# Mutating a minibinder against a Euplotes crassus glutaredoxin domain

This site on the glutaredoxin domain-containing protein from Euplotes crassus posed a mixed chemical problem. Tyrosine, proline and phenylalanine rings lay among hydroxyl groups, a lysine and an aspartate, so a binder had to cover nonpolar surface without stranding the polar groups beside it.

Target sequence: MGCTFSQDSSGSPSKGMMKSSVDELIDTNPVMIFSKSYCPFCNKAKQLLSKLNVRYKSIELDQVREGTRMQSLLRAKSGQSTVPNIYINKQHIGGSDDLERKFHTKELHALLDQAGVSHS

Starting minibinder, 93 residues: DEDDDDEGSEEVAIFLRFLEGALEDFVNDPAKENQKQLIFYVSQLSPNGKEFVRELAKLSKEEAARRMYSFLRRKFSKRRLRRFARRFGLKVQ

Folding the sequences together gives this model.
């Protein structure tokens, strides 16, 4: 895992942006959790998704070299500096409490359906 | 009290490493989630974890780390906390 380089159709870097590793992870993973290995609330979010049989990708920011930079990029992108930082279908969901709330209101099931993600 | 050869020794090392991560998050950004994370670990060592972390939030980064070190020294040897002290730039004697 690492920062990725996004190119236009000609193979040249576009003037606008290099695609960050945060953006690539969000774009390529319908359910994405930015996490830290020691975070109990990250574990709580993962457990909820596992109970629903949802496949998710997670990255442990404390265990990757660019984790601090990724956390800064997430803050700039989402306004949230803390973990868990959860994205579904490229939409910022928030943290563990936000995920729980969407589960209780049935919004989570609708989001997963829209993302084409299998769940129970 | 410098013996760390048993299985409990490995669990303690893992616990302390996780607490270090939680403390670093907290001192760099004392947001509610980072406070709750640190409270989770401190409360495993003391029933007063919530109040302790609240008091840490009033301190500078260096003072919070030193206060945590003093708290941990009541439970763990200086040798076990050598990594902690190094990580937070604490001069210990």
């Amino acid at each position: 895992m690492g920062c990725t380089f996004s190119q236009d159709s000609s193979g040249s870097p576009s003037k606008g942006m290099m695609k960050s590793s945060v953006d690539e992870l969000i774009d390529t993973n319908p359910v994405m959790i930015f996490s830290k290995s020691y975070c109990p609330f990250c574990n709580k979010a993962k457990q909820l998704l596992s109970k629903l049989n949802v496949r998710y990708k997670s990255i442990e920011l404390d265990q990757v070299r660019e984790g601090t930079r990724m956390q800064s990029l997430l803050r700039a992108k989402s306004g949230q500096s803390t973990v868990p930082n959860i994205y579904i279908n490229k939409q910022h969901i928030g943290g563990s409490d936000d995920l729980e709330r969407k589960f209780h209101t049935k919004e989570l099931h609708a989001l997963l359906d829209q993302a084409g993600v299998s769940h129970s | 009290d410098e013996d760390d050869d048993d299985e409990g020794s490995e669990e303690v090392a893992i616990f302390l490493r996780f607490l270090e991560g939680a403390l670093e998050d907290f001192v760099n950004d004392p947001a509610k989630e980072n406070q709750k994370q640190l409270i989770f670990y401190v409360s495993q060592l003391s029933p007063n974890g919530k109040e302790f972390v609240r008091e840490l939030a009033k301190l500078s980064k260096e003072e919070a780390a030193r206060r945590m070190y003093s708290f941990l020294r009541r439970k763990f040897s200086k040798r076990r906390l050598r990594r902690f002290a190094r990580r937070f730039g604490l001069k210990v004697q």

Every structure and binding outcome here was predicted by computation, and none was measured.

At the start, binder helix 1 met target Y38 through F18, the G21 backbone and D25, which also formed a salt bridge with target K36. Binder loop residue D29 hydrogen-bonded to target S81. From helix 2, binder E33, K36 and F40 rested against target T82, F41 and P40 respectively, while binder Q37 and Y41 reached target Y38.

Each design was built on the baseline, meaning the best design so far, and only improvements were carried forward.

## Q37→S and S43→K

Computationally, the binder carrying Q37→S and S43→K bound more favorably than the starting baseline. In helix 2, glutamine 37 had leaned on target Y38, whereas the shorter serine met target P40. Binder position 43 had no lasting contact before or after. A better fit for serine was plausible, but neither mutation was tested alone. Both were kept.

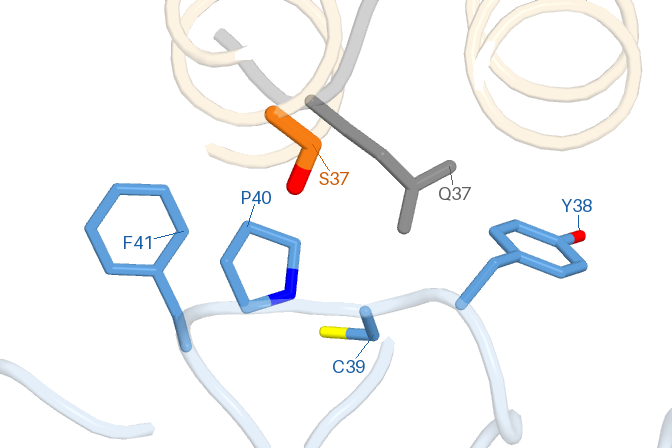
Q37→S near target Y38, P40 and F41, with the old side chain gray, the new one orange and target residues blue. Each close-up shows one of several predicted models, with close polar atoms joined by dashes; the text goes by what most predictions agree on, which may be fewer bonds.

## A22→M and Y41→F

A22→M with Y41→F was a large predicted regression from the baseline. Binder A22, in helix 1, had grazed target Y38, and binder Y41, in helix 2, had hydrogen-bonded to that residue's backbone. The variant could not be placed reliably. Phenylalanine's missing hydroxyl or methionine's bulk could have been responsible.

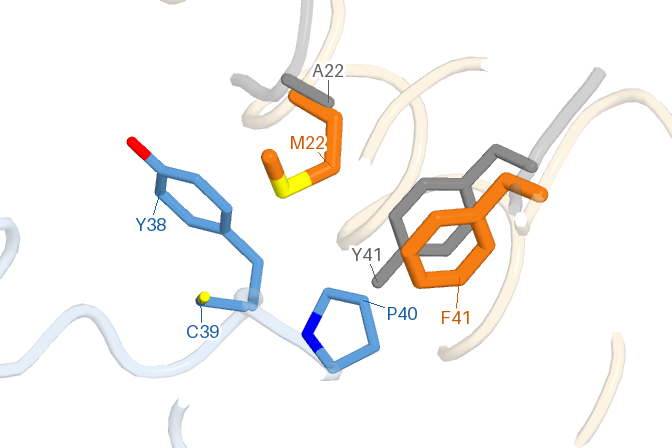
A22→M and Y41→F near target Y38, C39 and P40.

## A22→T

Bearing A22→T, the binder was predicted to bind far more strongly. Threonine, like alanine, only brushed target Y38, but binder Y41 gained a contact with target P40. The branched side chain may have adjusted how the helices sat, although the contacts hardly explained so large a gain. T22 joined the baseline.

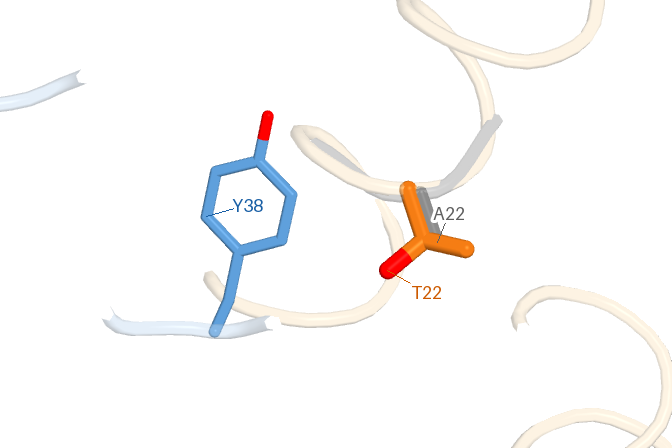
A22→T beside target Y38.

## E33→Q and F40→W

With E33→Q and F40→W, the modelled grip loosened sharply. These helix 2 positions had covered target T82 and P40, and no dependable complex emerged afterward. A charge was removed and a ring enlarged together, so their effects could not be separated here.

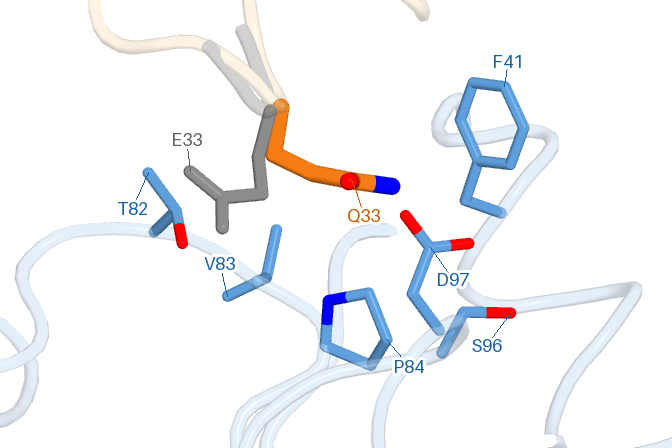
E33→Q near target F41, T82 and D97.

## F18→H and E33→Q

In the calculation, the binder carrying F18→H and E33→Q bound far less favorably than the baseline. Binder F18 had lain against target Y38, and binder E33 against target T82, but the new arrangement was uncertain. Histidine, smaller and more polar than phenylalanine, may have covered the tyrosine less well.

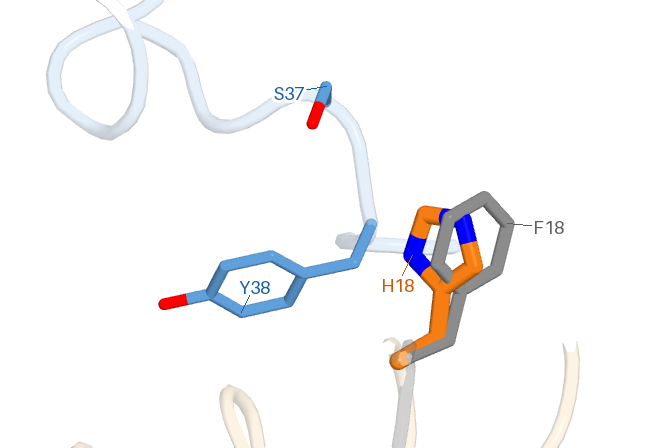
F18→H near target S37 and Y38, with the variant laid onto the earlier pose.

## A31→E and E33→Q

Pairing A31→E with E33→Q gave a steep predicted decline. Binder A31, in the loop, had skimmed target T82 alongside binder E33. The mutations effectively moved a negative charge from helix 2 into the loop, but without a trustworthy pose its new surroundings were unknown.

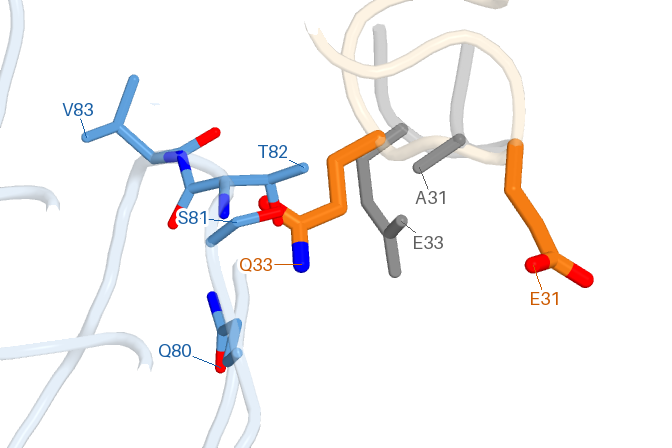
A31→E and E33→Q near target S81 and T82, superimposed on the earlier pose.

## A31→E and F40→W

With A31→E and F40→W, the binder was expected to bind less strongly. The new glutamate only grazed target S81 and T82, and tryptophan stayed on target P40. However, binder S37 lost its contact with that proline, and binder E33 now lay near the like-charged target D97. Poorer packing and repulsion were plausible costs, attributable to neither mutation alone.

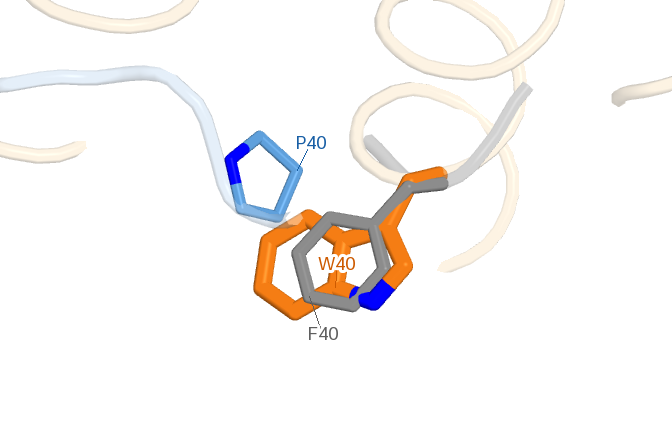
F40→W beside target P40.

## F40→L and Y41→I

The predicted grip of the F40→L, Y41→I variant was much looser. Both helix 2 rings had contacted target P40, and the tyrosine had bonded to the target Y38 backbone. No reliable placement remained. The aliphatic replacements preserved hydrophobicity, which suggested that ring shape or the hydroxyl mattered too.

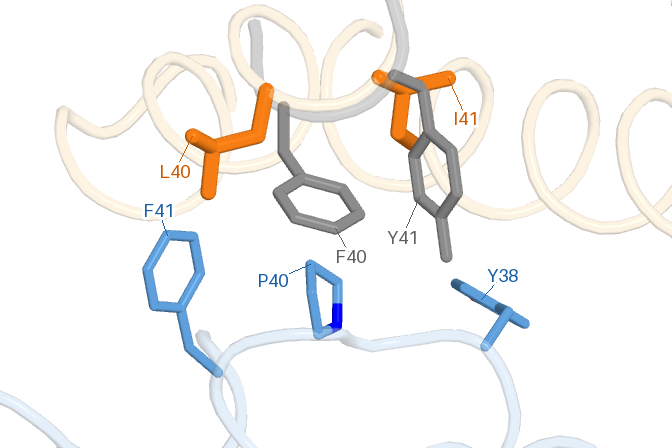
F40→L and Y41→I near target Y38, P40 and F41, overlaid on the earlier pose.

## K36→F and F40→V

Computationally, K36→F with F40→V compared very unfavorably with the baseline. Binder K36 had lain against target F41 and, in this baseline, formed a salt bridge with target D97. The variant's position was unresolved, but phenylalanine could not supply that charge, and valine offered less surface for target P40.

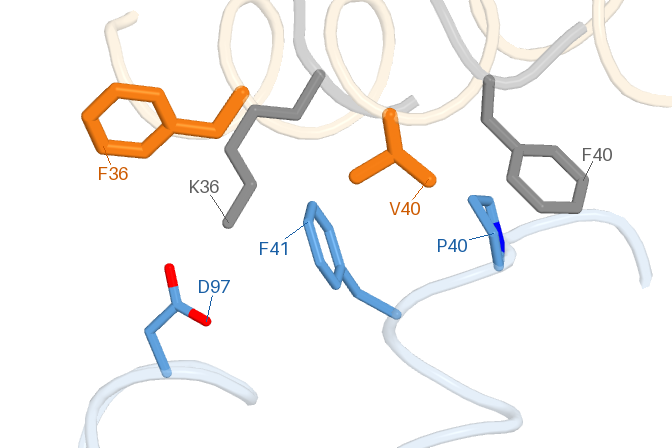
K36→F and F40→V near target P40, F41 and D97.

## E33→Q

E33→Q alone was a predicted step backward. Glutamine retained glutamate's contact with target T82 and added one with target F41, so lost packing did not explain the result. Because the two side chains have similar shapes, the negative charge was probably what mattered, even without a salt bridge to the target.

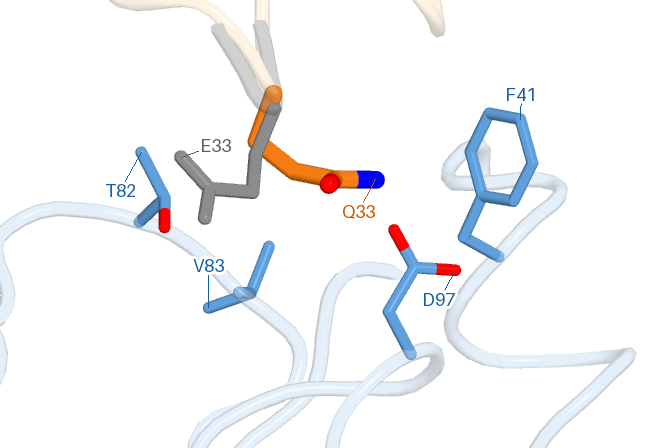
E33→Q among target F41, T82, V83 and D97.

## D29→E and S37→I

Bearing D29→E and S37→I, the binder bound far more weakly in the model. Binder D29 had hydrogen-bonded to target S81, and binder S37 had sat against target P40. Both replacements were larger and might have spoiled a close fit, though no convincing pose was available to check.

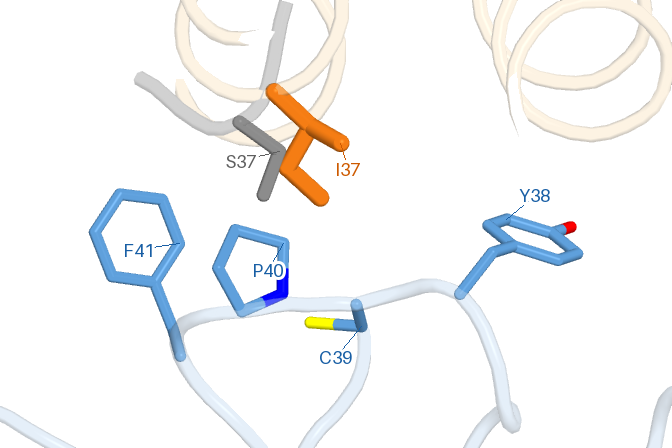
S37→I near target Y38, P40 and F41.

## G21→N and M68→F

With G21→N and M68→F, the predicted grip tightened. In helix 1, glycine's backbone hydrogen bond to target Y38 gave way to asparagine packing against that residue. Binder position 68, in helix 4, had no persistent target contact either way. Fuller coverage of the tyrosine or an effect within the binder could have helped. Both mutations entered the baseline.

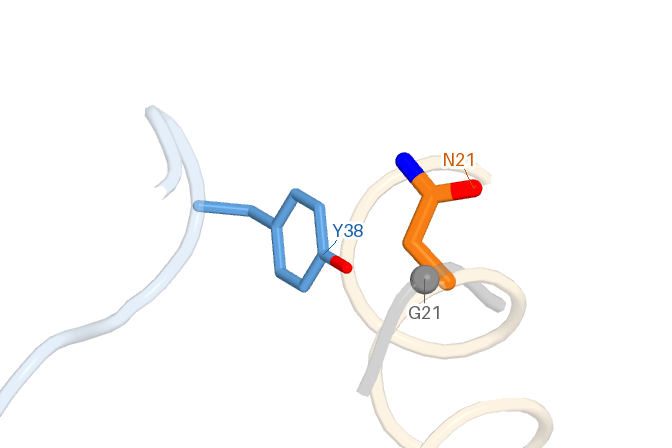
G21→N beside target Y38.

## E33→Q and F40→W with N21 and F68

The binder carrying E33→Q and F40→W was computed to bind far less favorably than the new baseline. Both positions kept their partners, target T82 and P40, but binder S37 lost touch with the proline. Remaining in contact evidently did not make the replacements equivalent.

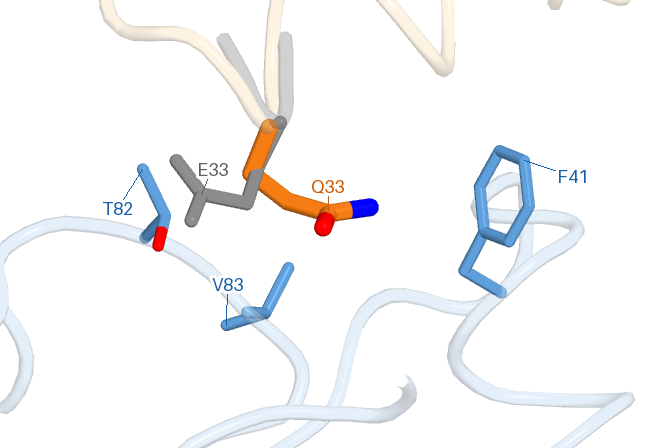
E33→Q near target F41, T82 and V83.

## K36→G

K36→G was a major predicted setback. Glycine removed both the hydrocarbon stretch that had met target F41 and the amine paired with target D97, and the complex became uncertain. It may also have destabilized helix 2.

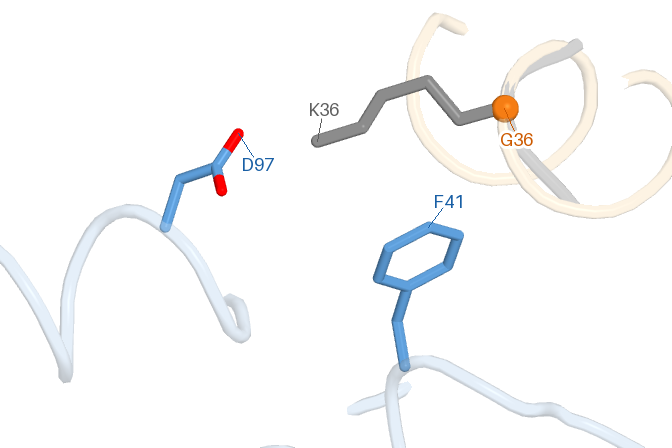
K36→G near target F41 and D97, laid onto the earlier pose.

## E62→R

Bearing E62→R, the binder had about the same predicted affinity. Neither residue made a sustained target contact from helix 4, which probably explained why the charge reversal was tolerated. The baseline retained E62.

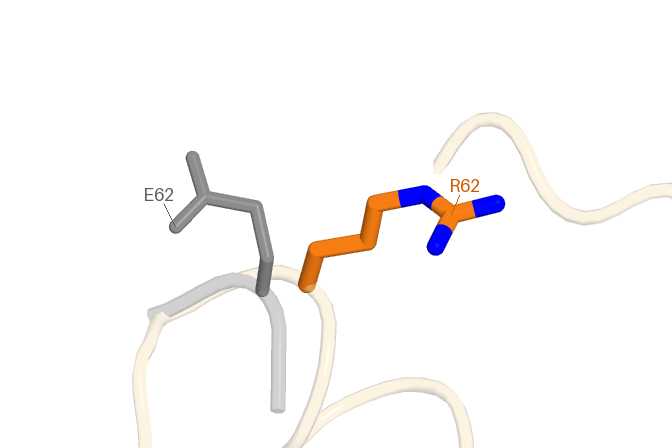
E62→R, with no target residue close enough to draw.

## A31→E and E33→Q with N21 and F68

The modelled grip of the A31→E, E33→Q variant slackened greatly. Binder E31 brushed target S81 as well as T82, and binder Q33 stayed against target T82. These small contact changes did not account for the drop.

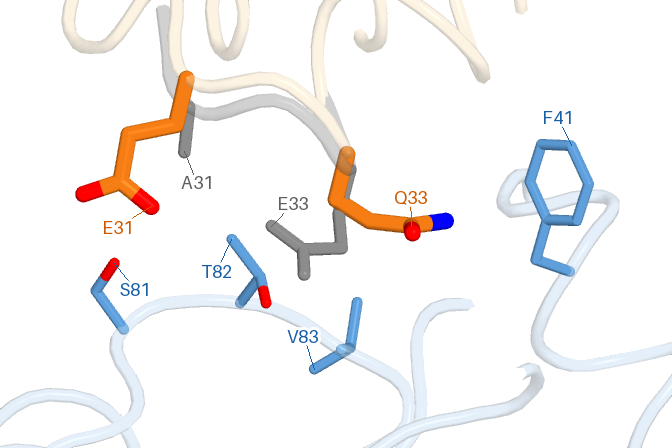
A31→E and E33→Q near target F41, S81 and T82.

## F18→H and F40→W

Computationally, the binder carrying F18→H and F40→W bound less favorably than the baseline. Histidine still met target Y38 and tryptophan still met target P40, leaving no obvious cause. At least one of these surfaces may have suited phenylalanine's compact, nonpolar ring better.

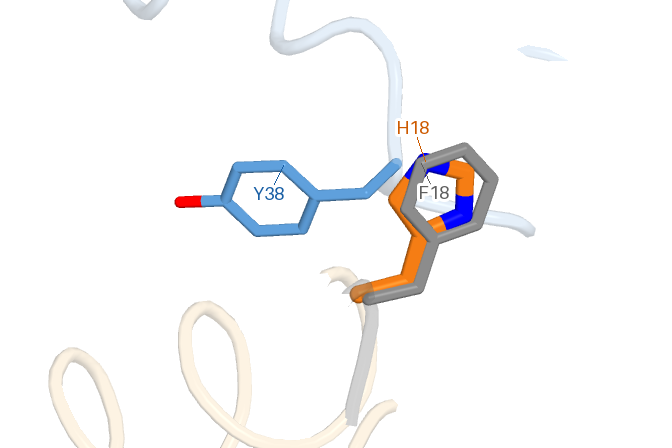
F18→H beside target Y38.

## E33→Q with N21 and F68

E33→Q alone was a large predicted regression from this baseline. Glutamate had rested on target T82, whereas the glutamine variant had no dependable placement. This again pointed to a role for the carboxylate.

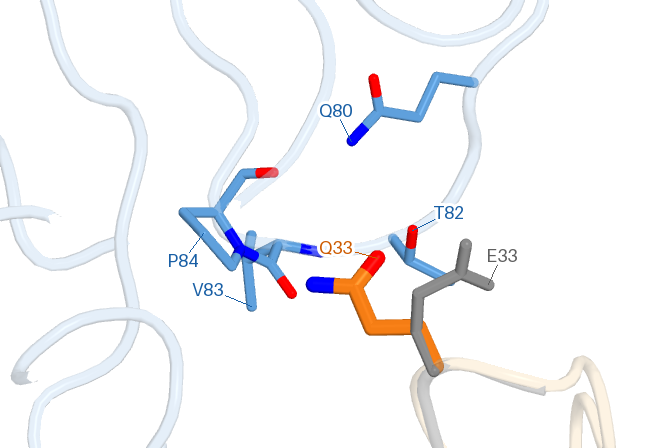
E33→Q near target Q80, T82 and V83, overlaid on the earlier pose.

## F18→H and E33→Q with N21 and F68

With F18→H and E33→Q, the binder was predicted to bind much less strongly. The pose was too uncertain to tell whether the contacts with target Y38 and T82 survived. E33→Q had caused a large loss by itself, so histidine's share was unknown.

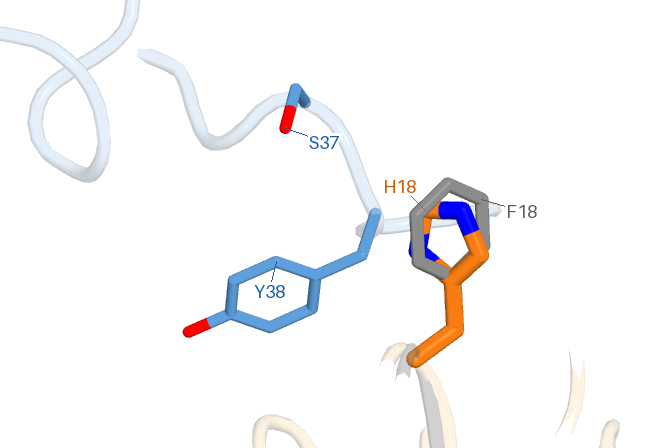
F18→H near target S37 and Y38, superimposed on the earlier pose.

## What the predictions favored

The best design carried G21→N, A22→T, Q37→S, S43→K and M68→F. It was predicted to bind far better than the start, with a confidently modelled interface.

Final sequence: DEDDDDEGSEEVAIFLRFLENTLEDFVNDPAKENQKSLIFYVKQLSPNGKEFVRELAKLSKEEAARRFYSFLRRKFSKRRLRRFARRFGLKVQ

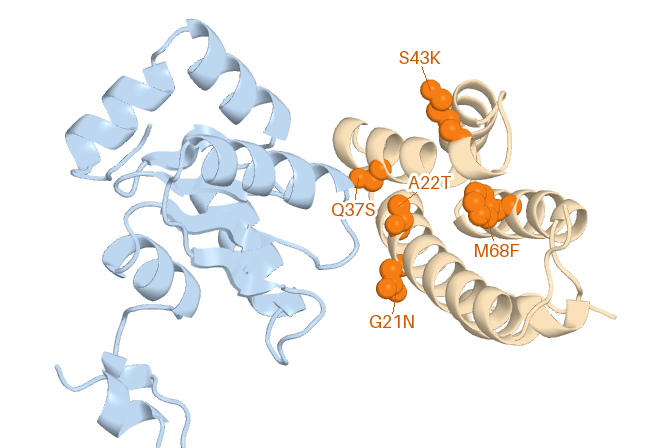
The final complex, with the target pale blue, the binder pale orange and side chains that differ from the start as orange spheres.

The predictions favored surrounding target Y38 with an aromatic ring at binder 18, asparagine at 21 and an aspartate at 25 that also paired with target K36. Threonine at binder 22 was the only mutation to help in isolation. Target P40 was best served by a small residue at binder 37, phenylalanine at 40 and tyrosine at 41, which also hydrogen-bonded to the target backbone. Around this core, the favored binder residues were charged: D29 at target S81, E33 at target T82, and K36 spanning target F41 and D97.

The clearest changes to avoid were neutralizing binder E33 to glutamine and stripping away the binder K36 side chain. Replacing the rings at binder 18, 40 or 41, enlarging D29 and S37, or adding methionine at 22 or glutamate at 31 was also disfavored, though only in paired mutations that left individual blame uncertain.